# Designing a nanobody against a DUF4258 domain-containing protein from Campylobacterales

Target sequence: MTKSSAKLFQCIKNAVLRGKVVWQKHALQRMIERGISRKEVKKGIMNGKVIENYFDDKPFPSLLVAYLEDLKPLHIVVSYSEEEEKCYVITAYRPGRNHFEDDLCTRRIQ

Starting nanobody, numbered sequentially like the target: EVQLVESGGGLVQAGDSLRLSCTASGRTFSTLPVAWFRQAPGKEREFVSVIAWRYGYIDYADSVRGRFSISADSAKNTVYLQMNSLKPEDTAVYYCAVSTNFWALFEPREGEYDHWGQGTQVTVSS

Co-folded model of the target and the binder:
């Protein structure tokens, strides 16, 4: 399990390094509203950590990545297509304590 | 097997508000794309709104943007559609639908959704 997540995340990071990132229109619109640039998302992917796994997502598996090293914490939902060797940014947002514990990595129980 | 039950429909006057609910059984849909579609008499089902709560993903059809608002309560396994400033053109049967595929978030066509509720009638008189 952990090994599979680490492999998936490495594939995503390789896709970012190769410029194989697909930005969905809705995700870009929400990023603009939230003051999140494409550059910040790429930095967050390359330097963040996986905090949730969505291996059963269709059509491709997805990860929730947290990047908390900057003053503005960042969460990114990113998916990877093995066939295309591309990653897909589904969304990016600033995590809040209404949905996450104070560590901004642990999702609060419903 | 997921089952979906819509509620909250009714007869209202133009300018009124209604809140529709879609409650799922059998699965937690906080991780799945959930959409509202509507079908007026003699017309094809058309997309209204979509949410994927876990992703924080929300979108709307242009005809309802700014008037309708979608939300979720994962504890109740329920998705809501708040419909404000209703117009006679909003008269339709409203359906909630669930997909297992995140492409449904980006291409909101009825063929991308696997499970459907029975529908709830909304009628807006002039």
């Amino acid at each position: 399990m952990t090994k599979s997540s680490a492999k998936l995340f490495q594939c995503i990071k390789n896709a970012v390094l190769r410029g194989k990132v697909v930005w969905q229109k809705h995700a870009l619109q929400r990023m603009i509203e939230r003051g999140i640039s494409r550059k910040e998302v790429k930095k967050g992917i390359m330097n963040g950590k996986v905090i949730e796994n969505y291996f059963d997502d269709k059509p491709f598996p997805s990860l929730l990545v947290a990047y908390l090293e900057d003053l503005k914490p960042l969460h990114i939902v990113v998916s990877y297509s093995e066939e295309e060797e591309k990653c897909y940014v589904i969304t990016a947002y600033r995590p809040g304590r209404n949905h996450f514990e104070d560590d901004l990595c642990t999702r609060r129980i419903q | 097997e997921v089952q979906l039950v819509e509620s909250g429909g009714g007869l209202v006057q133009a300018g009124d508000s209604l809140r529709l609910s879609c409650t799922a059984s059998g699965r937690t849909f906080s991780t799945l794309p959930v959409a509202w579609f509507r079908q007026a008499p003699g017309k094809e089902r058309e997309f209204v709104s979509v949410i994927a709560w876990r992703y924080g993903y929300i979108d709307y059809a242009d005809s309802v943007r700014g008037r309708f608002s979608i939300s979720a309560d994962s504890a109740k396994n329920t998705v809501y559609l708040q419909m404000n400033s209703l117009k006679p053109e909003d008269t339709a049967v409203y359906y909630c639908a669930v997909s297992t595929n995140f492409w449904a978030l980006f291409e909101p066509r009825e063929g991308e959704y696997d499970h459907w509720g029975q529908g709830t009638q909304v009628t807006v008189s002039s």

All structures and outcomes here are computed rather than measured, with each effect reflecting how a model rates the predicted interface.

## Variant 1

What follows from mutating the nanobody's tyrosine 55 to isoleucine and phenylalanine 102 to arginine? Tyr55, in CDR2, packs against target Tyr54, Val77 and Ile90 and hydrogen-bonds to Asp57. Phe102, in CDR3, lies against the target's Lys58–Phe60 loop, Ser79 and Ile90.

The variant scores below the starting design, which remains the parent sequence. No reliable binding pose emerges. Removing two interface rings and putting a positive charge near target Lys58 could both contribute.

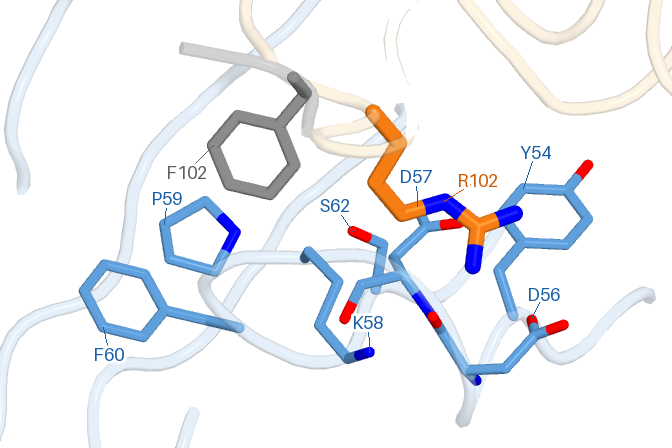
Phenylalanine 102 to arginine, overlaid on the parent's pose, with the old side chain gray, the new one orange and target residues, including Lys58, Pro59 and Phe60, blue. These views use one predicted model apiece and draw its polar contacts as dashes; the text counts only contacts that most of the models share.

## Variant 2

How do phenylalanine 102 to tryptophan and phenylalanine 106 to leucine fare together in CDR3? Phe102 shares a backbone hydrogen bond with target Lys58, while Phe106 rests on target Gln24 and Ile90.

The pair brings a predicted gain and enters the parent sequence. Trp102 keeps the old contacts, reaches target Asp57 and Tyr88, and adds hydrogen bonds to Ser79 and the loop backbone. Leu106 retains only Gln24. The larger indole ring, with its hydrogen-bond donor, is the likelier contributor, though neither mutation is tested alone.

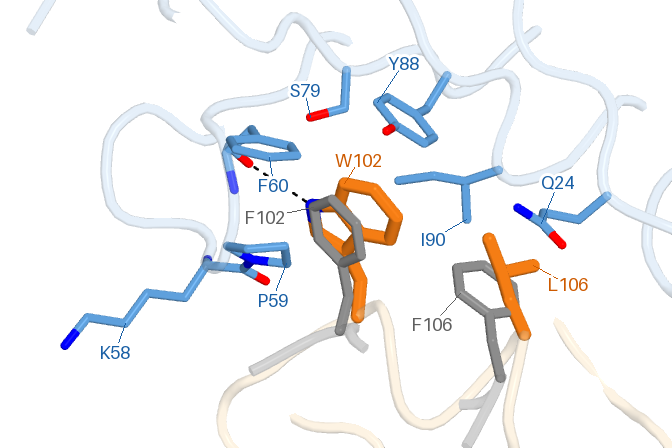
Phenylalanine 102 to tryptophan and phenylalanine 106 to leucine, with target Gln24, Lys58, Ser79, Tyr88 and Ile90.

## Variant 3

Binder Tyr55 packs on target Tyr54 and Val77 and hydrogen-bonds to Asp57. What does tyrosine 55 to tryptophan do?

It gives a predicted loss and is dropped. Trp55 preserves the packing but loses the bond to Asp57, suggesting that tyrosine's hydroxyl matters more than ring size.

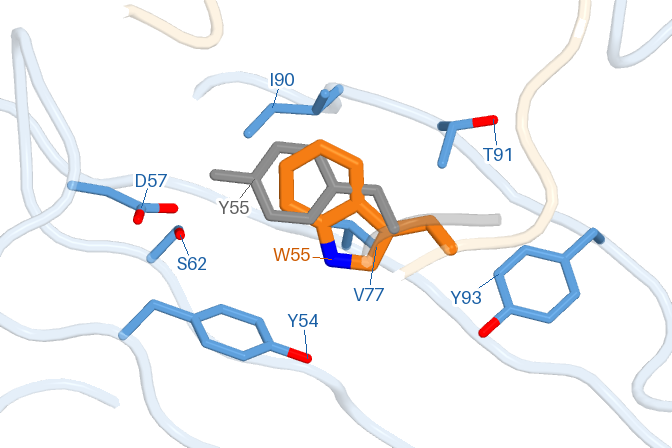
Tyrosine 55 to tryptophan, near target Tyr54, Asp57 and Val77.

## Variant 4

What if tyrosine 55 to isoleucine accompanies proline 108 to isoleucine? Binder Tyr55 contacts target Tyr54, Asp57 and Val77, and Pro108, in CDR3, sits against target His26.

The variant scores far below the parent sequence, and the model cannot place it reliably. Isoleucine offers Asp57 no hydrogen bond, and removing proline may loosen CDR3, but their effects cannot be separated.

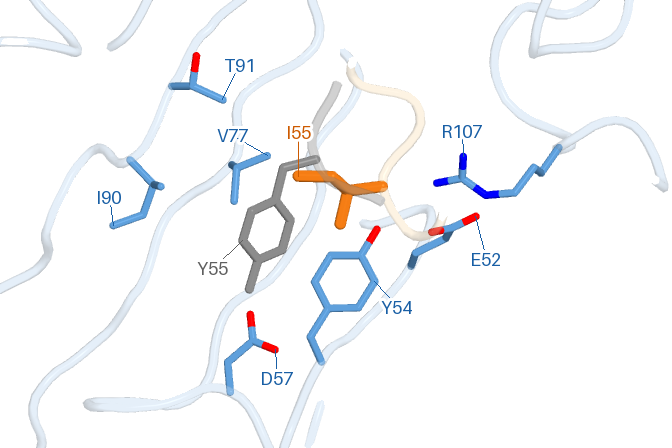
Tyrosine 55 to isoleucine, near target Tyr54, Asp57 and Val77.

## Variant 5

Asn101, in CDR3, lies against target Lys58. What is the effect of asparagine 101 to leucine?

A large predicted loss leaves the parent sequence in place. There is no dependable pose to inspect, but the polar amide may help shape the loop that presents binder Trp102.

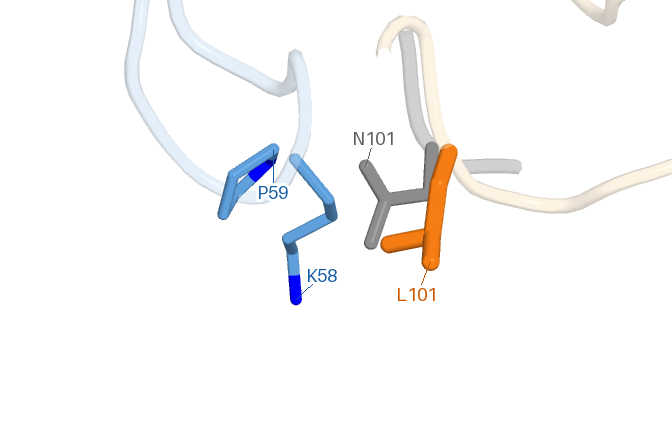
Asparagine 101 to leucine, beside target Lys58 and Pro59.

## Variant 6

Arg54, in CDR2, packs on target Tyr54, forms a salt bridge with Asp57 and makes a backbone hydrogen bond to Arg107. How does arginine 54 to tyrosine compare?

It scores about level with the parent sequence and is not adopted. The ring packs on target Tyr54 and Arg107, while binder Thr31 picks up a hydrogen bond to target Asp57. These additions may roughly offset the missing salt bridge.

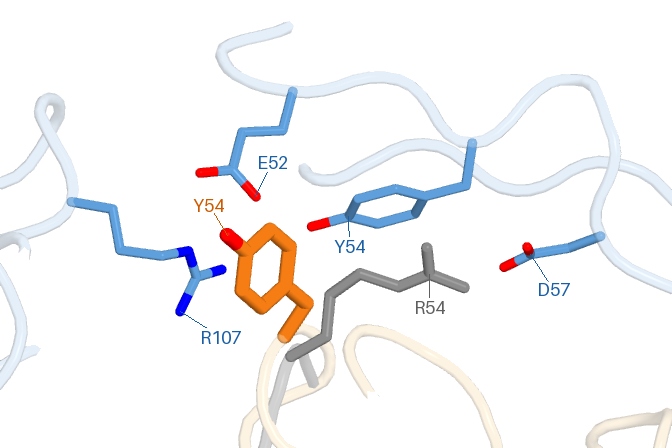
Arginine 54 to tyrosine, with target Tyr54, Asp57 and Arg107.

## Variant 7

What comes of tyrosine 57 to threonine, at a CDR2 position that rests on Thr91 in a target strand?

The predicted loss is large, so Tyr57 stays. No convincing pose is found. Threonine may be too short to cover the strand as the ring does.

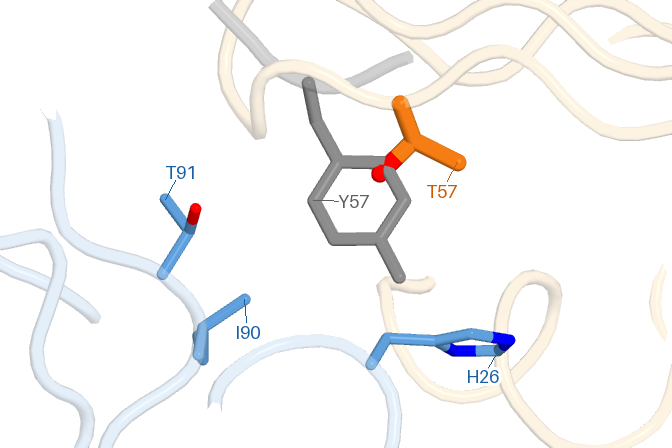
Tyrosine 57 to threonine, near target His26, Ile90 and Thr91.

## Variant 8

Binder Trp102 spans the target's Asp57–Phe60 loop, Ser79, Tyr88 and Ile90, whereas Leu105, also in CDR3, only grazes His26 and Ile90. What happens with tryptophan 102 to proline and leucine 105 to proline?

The result falls far below the parent sequence and is set aside, with no trustworthy pose. Proline lacks both the indole and a backbone NH, and either substitution could distort CDR3.

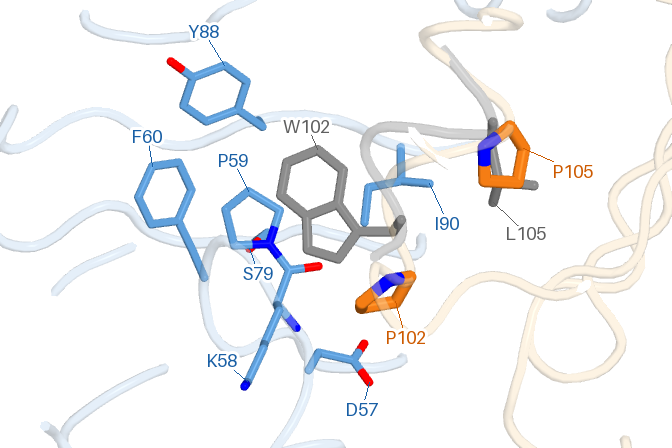
Tryptophan 102 to proline and leucine 105 to proline, overlaid on the parent's pose near target Lys58, Ser79, Tyr88 and Ile90.

## Variant 9

Gly56, in CDR2, makes only glancing contact with target Arg34. Where does glycine 56 to serine lead?

It yields a predicted gain, and Ser56 joins the parent sequence. Serine packs against target Tyr93 and hydrogen-bonds to it, while binder Arg54 adds a backbone bond to target Tyr54 and a salt bridge with Asp56. The small polar side chain probably helps seat the whole loop.

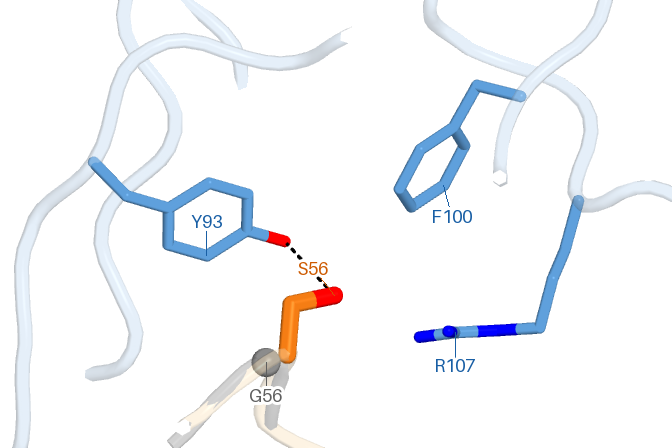
Glycine 56 to serine, with target Tyr93, Phe100 and Arg107.

## Variant 10

How does CDR2 respond to arginine 54 to isoleucine with tyrosine 57 to serine? Arg54 pairs with target Asp56 and Asp57, and Tyr57 packs on target Thr91 and hydrogen-bonds to His26.

This is a large predicted loss, without a reliable pose, and the parent sequence stands. Shortening position 57 echoes variant 7, although isoleucine, which cannot form salt bridges, may contribute too.

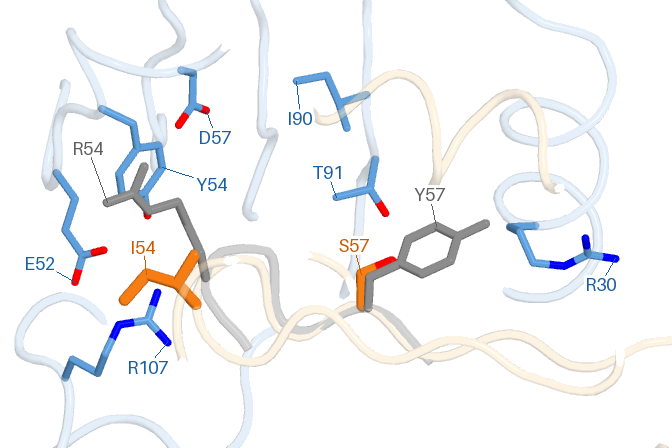
Arginine 54 to isoleucine and tyrosine 57 to serine, near target Tyr54, Asp57 and Thr91.

## Variant 11

With Ser56 in place, binder Asn101 touches target Lys58 and Pro59. What does asparagine 101 to leucine do in this setting?

It scores below the parent sequence, less severely than before, and is again dropped. Leu101 touches the same residues, so the contacts do not explain the loss.

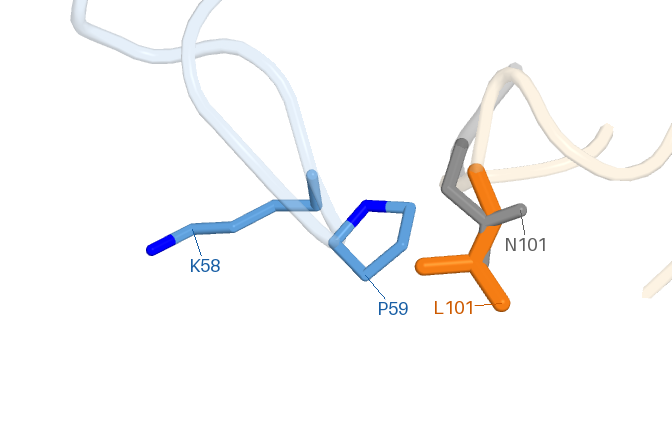
Asparagine 101 to leucine, beside target Lys58 and Pro59.

## Variant 12

Binder Arg54 contacts target Tyr54, Asp56, Asp57 and Arg107, and binder Leu105 brushes His26 and Ile90. What results from arginine 54 to lysine with leucine 105 to phenylalanine?

The pair scores far below the parent sequence and cannot be positioned with confidence. Lysine keeps the charge but lacks arginine's flat end group, while phenylalanine may crowd CDR3. Either could be responsible.

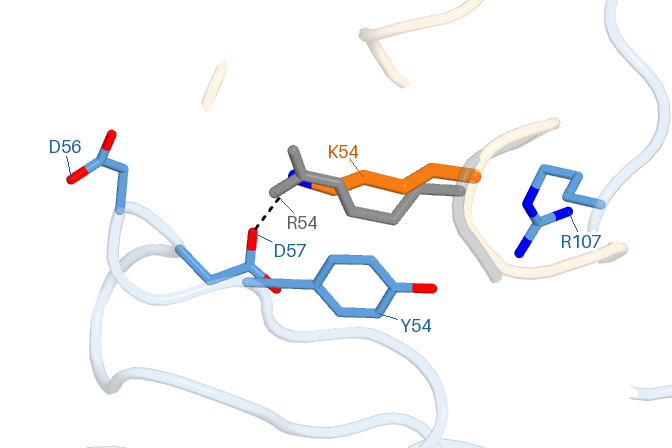
Arginine 54 to lysine, with target Tyr54, Asp56, Asp57 and Arg107.

## Variant 13

What about leucine 105 to methionine and leucine 106 to methionine? Binder Leu105 skims target His26 and Ile90, while Leu106 now packs on Gln24 and Ile90.

A large predicted loss rules the pair out. Met106 adds packing and a backbone bond to target His26, but CDR2 gives up its hydrogen bonds to Tyr93 and His26 and its packing on Thr91. A change in one loop appears to unsettle another.

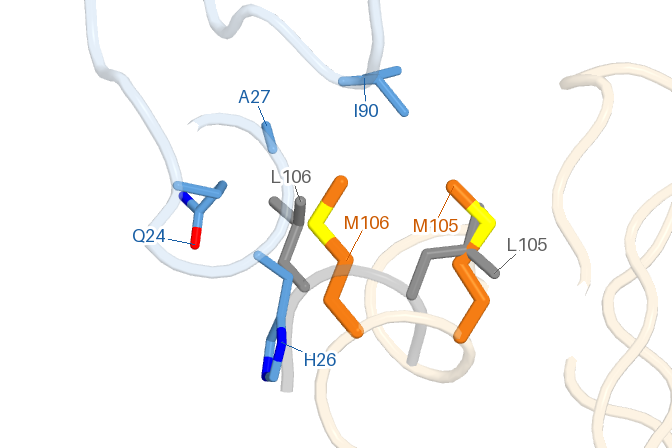
Leucine 105 to methionine and leucine 106 to methionine, near target Gln24, His26 and Ile90.

## Variant 14

Asp59, in CDR2, hydrogen-bonds to target His26 and forms a salt bridge with Arg30 on a target helix. How does aspartate 59 to threonine fare?

It scores below the parent sequence, so aspartate stays. Thr59 makes only faint contact with Arg30, and the missing charge and reach probably account for the loss.

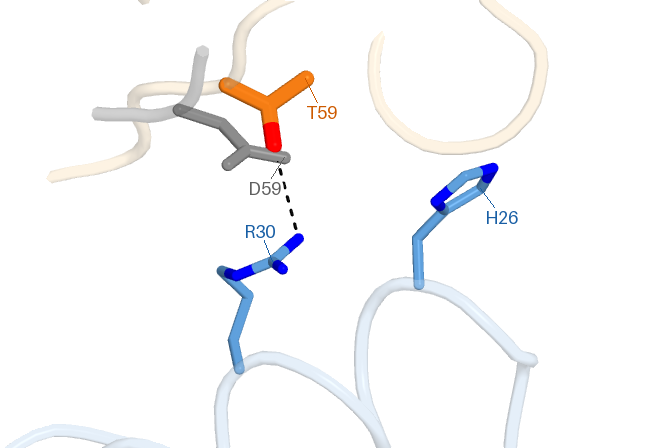
Aspartate 59 to threonine, with target His26 and Arg30.

## Variant 15

Binder Arg54 and Tyr55 both engage target Tyr54 and Asp57. What follows from arginine 54 to lysine plus tyrosine 55 to phenylalanine?

Though chemically conservative, they bring a large predicted loss and are discarded. No credible pose emerges. Phenylalanine lacks the hydroxyl that can bond to Asp57, but Lys54 also appears in variant 12, so the cause remains open.

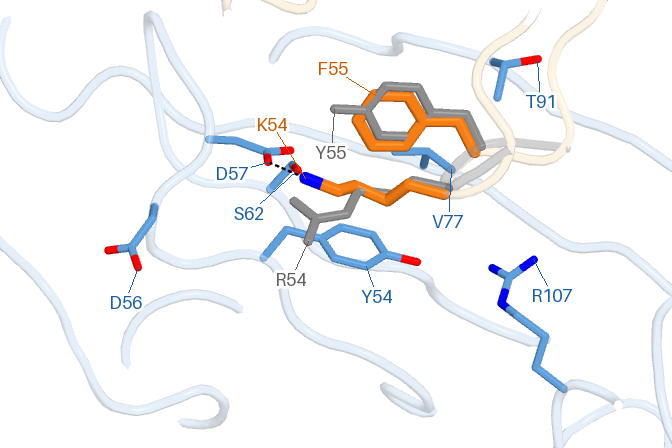
Arginine 54 to lysine and tyrosine 55 to phenylalanine, near target Tyr54, Asp57 and Val77.

## Variant 16

What is the effect of tyrosine 55 to arginine with serine 56 to aspartate? Binder Tyr55 contacts target Tyr54, Asp57 and Val77, and Ser56 bonds to target Tyr93.

The variant lands far below the parent sequence, with its placement uncertain. Putting charges against these largely nonpolar strand residues may cost more than any new pairing repays.

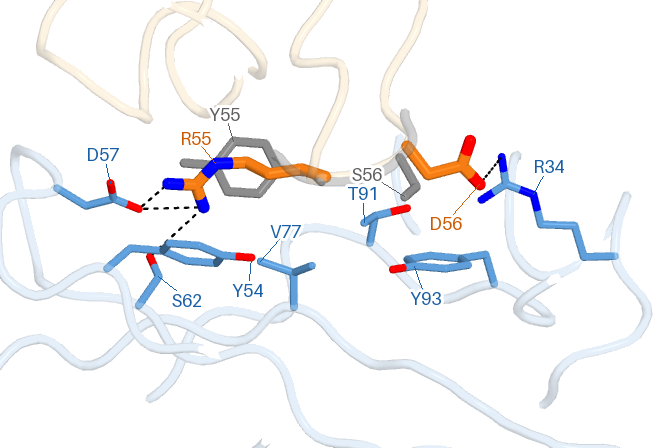
Tyrosine 55 to arginine and serine 56 to aspartate, with target Tyr54, Asp57, Val77 and Tyr93.

## Variant 17

Trp53, in CDR2, grazes target Arg107, and binder Leu106 packs on Gln24 and Ile90. How do tryptophan 53 to glutamine and leucine 106 to tryptophan compare?

Together they score above the parent sequence, and both are carried forward. Gln53 stays peripheral, while Trp106 extends over target Tyr88 and Val89, hydrogen-bonds to the backbone of Ile90 and makes a backbone bond to Gln24. A broad ring with an NH seems to suit this strand, though its share of the gain is not isolated.

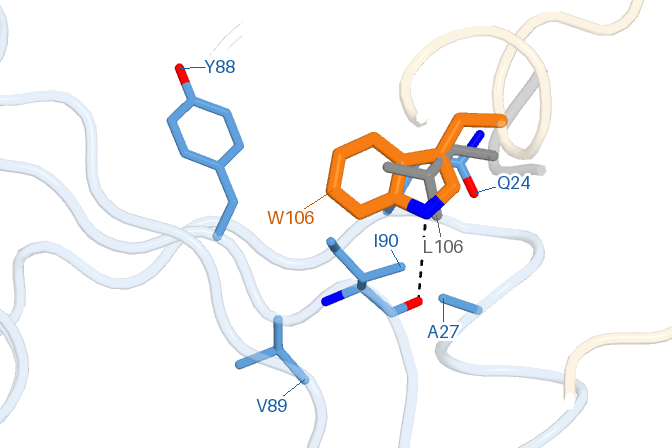
Leucine 106 to tryptophan, with target Gln24, Tyr88, Val89 and Ile90.

## Variant 18

Binder Arg54 still pairs with target Asp56 and Asp57 and makes backbone bonds to Tyr54 and Arg107. What does arginine 54 to tyrosine do in the current parent sequence?

This time it gives a predicted gain and is adopted. The backbone bonds persist, the ring packs on target Tyr54 and Arg107, and binder Thr31 again bonds to Asp57. Unlike in variant 6, binder Tyr55 gains a hydrogen bond to target Ser62. The intervening mutations may position CDR2 so that the ring outweighs the lost salt bridges.

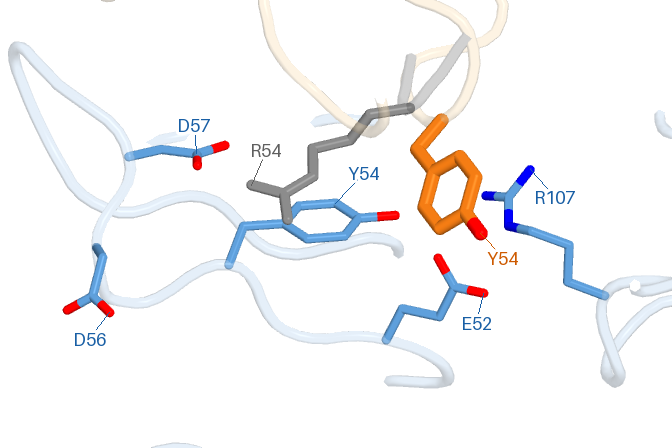
Arginine 54 to tyrosine, with target Tyr54, Asp56, Asp57 and Arg107.

## Variant 19

What happens with asparagine 101 to serine and tryptophan 102 to phenylalanine? Binder Asn101 touches target Pro59, and Trp102 packs between that loop and Tyr88, hydrogen-bonding to Ser79 and the Phe60 backbone.

The predicted loss is large, and the parent sequence is kept. No reliable pose emerges. Phenylalanine lacks the indole NH, yet the starting design accommodates it, so losing Asn101 may matter as well.

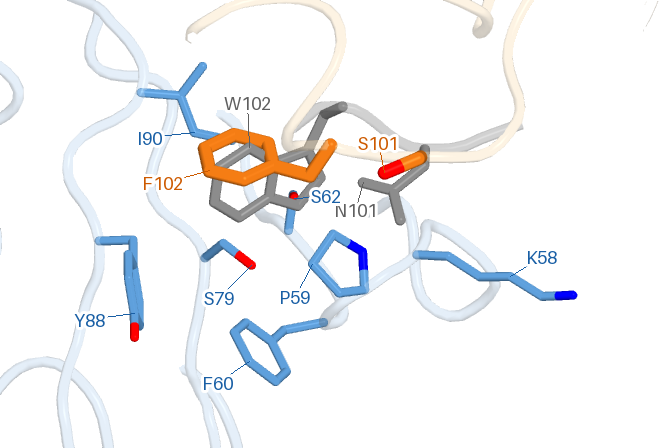
Asparagine 101 to serine and tryptophan 102 to phenylalanine, overlaid on the parent's pose near target Pro59, Phe60, Ser79 and Tyr88.

## What the target wants from a binder

Variant 18 is the overall best, scoring far above the start with a confidently predicted interface. It carries the new residues Gln53, Tyr54, Ser56, Trp102 and Trp106.

Final sequence: EVQLVESGGGLVQAGDSLRLSCTASGRTFSTLPVAWFRQAPGKEREFVSVIAQYYSYIDYADSVRGRFSISADSAKNTVYLQMNSLKPEDTAVYYCAVSTNWWALWEPREGEYDHWGQGTQVTVSS

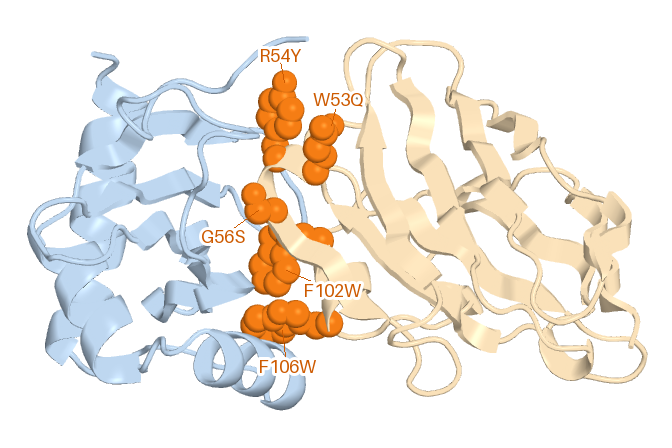
The final complex, with the target pale blue, the nanobody pale orange and side chains that differ from the start as orange spheres.

The predictions favor aromatic side chains that can also hydrogen-bond. In CDR3, Trp102 fits between the target's Lys58–Phe60 loop and Ser79, Tyr88 and Ile90. Trp103 rests on target Tyr88, and Trp106 covers Gln24 and the Tyr88–Ile90 strand.

In CDR2, they favor Tyr55 for packing on the target's strands while bonding to Asp57 and Ser62, a small polar Ser56 for target Tyr93, and Tyr57 over target Thr91. Tyrosine at binder position 54 helps only once the other mutations are present. Binder Asp59, near target Arg30, and Asn101, beside the target's loop, are best retained.

The predictions disfavor replacing binder Tyr55, shortening Tyr57 or putting leucine at 101. Lysine at 54 and substitutions at 105 also warrant caution, although they are tested only alongside other mutations.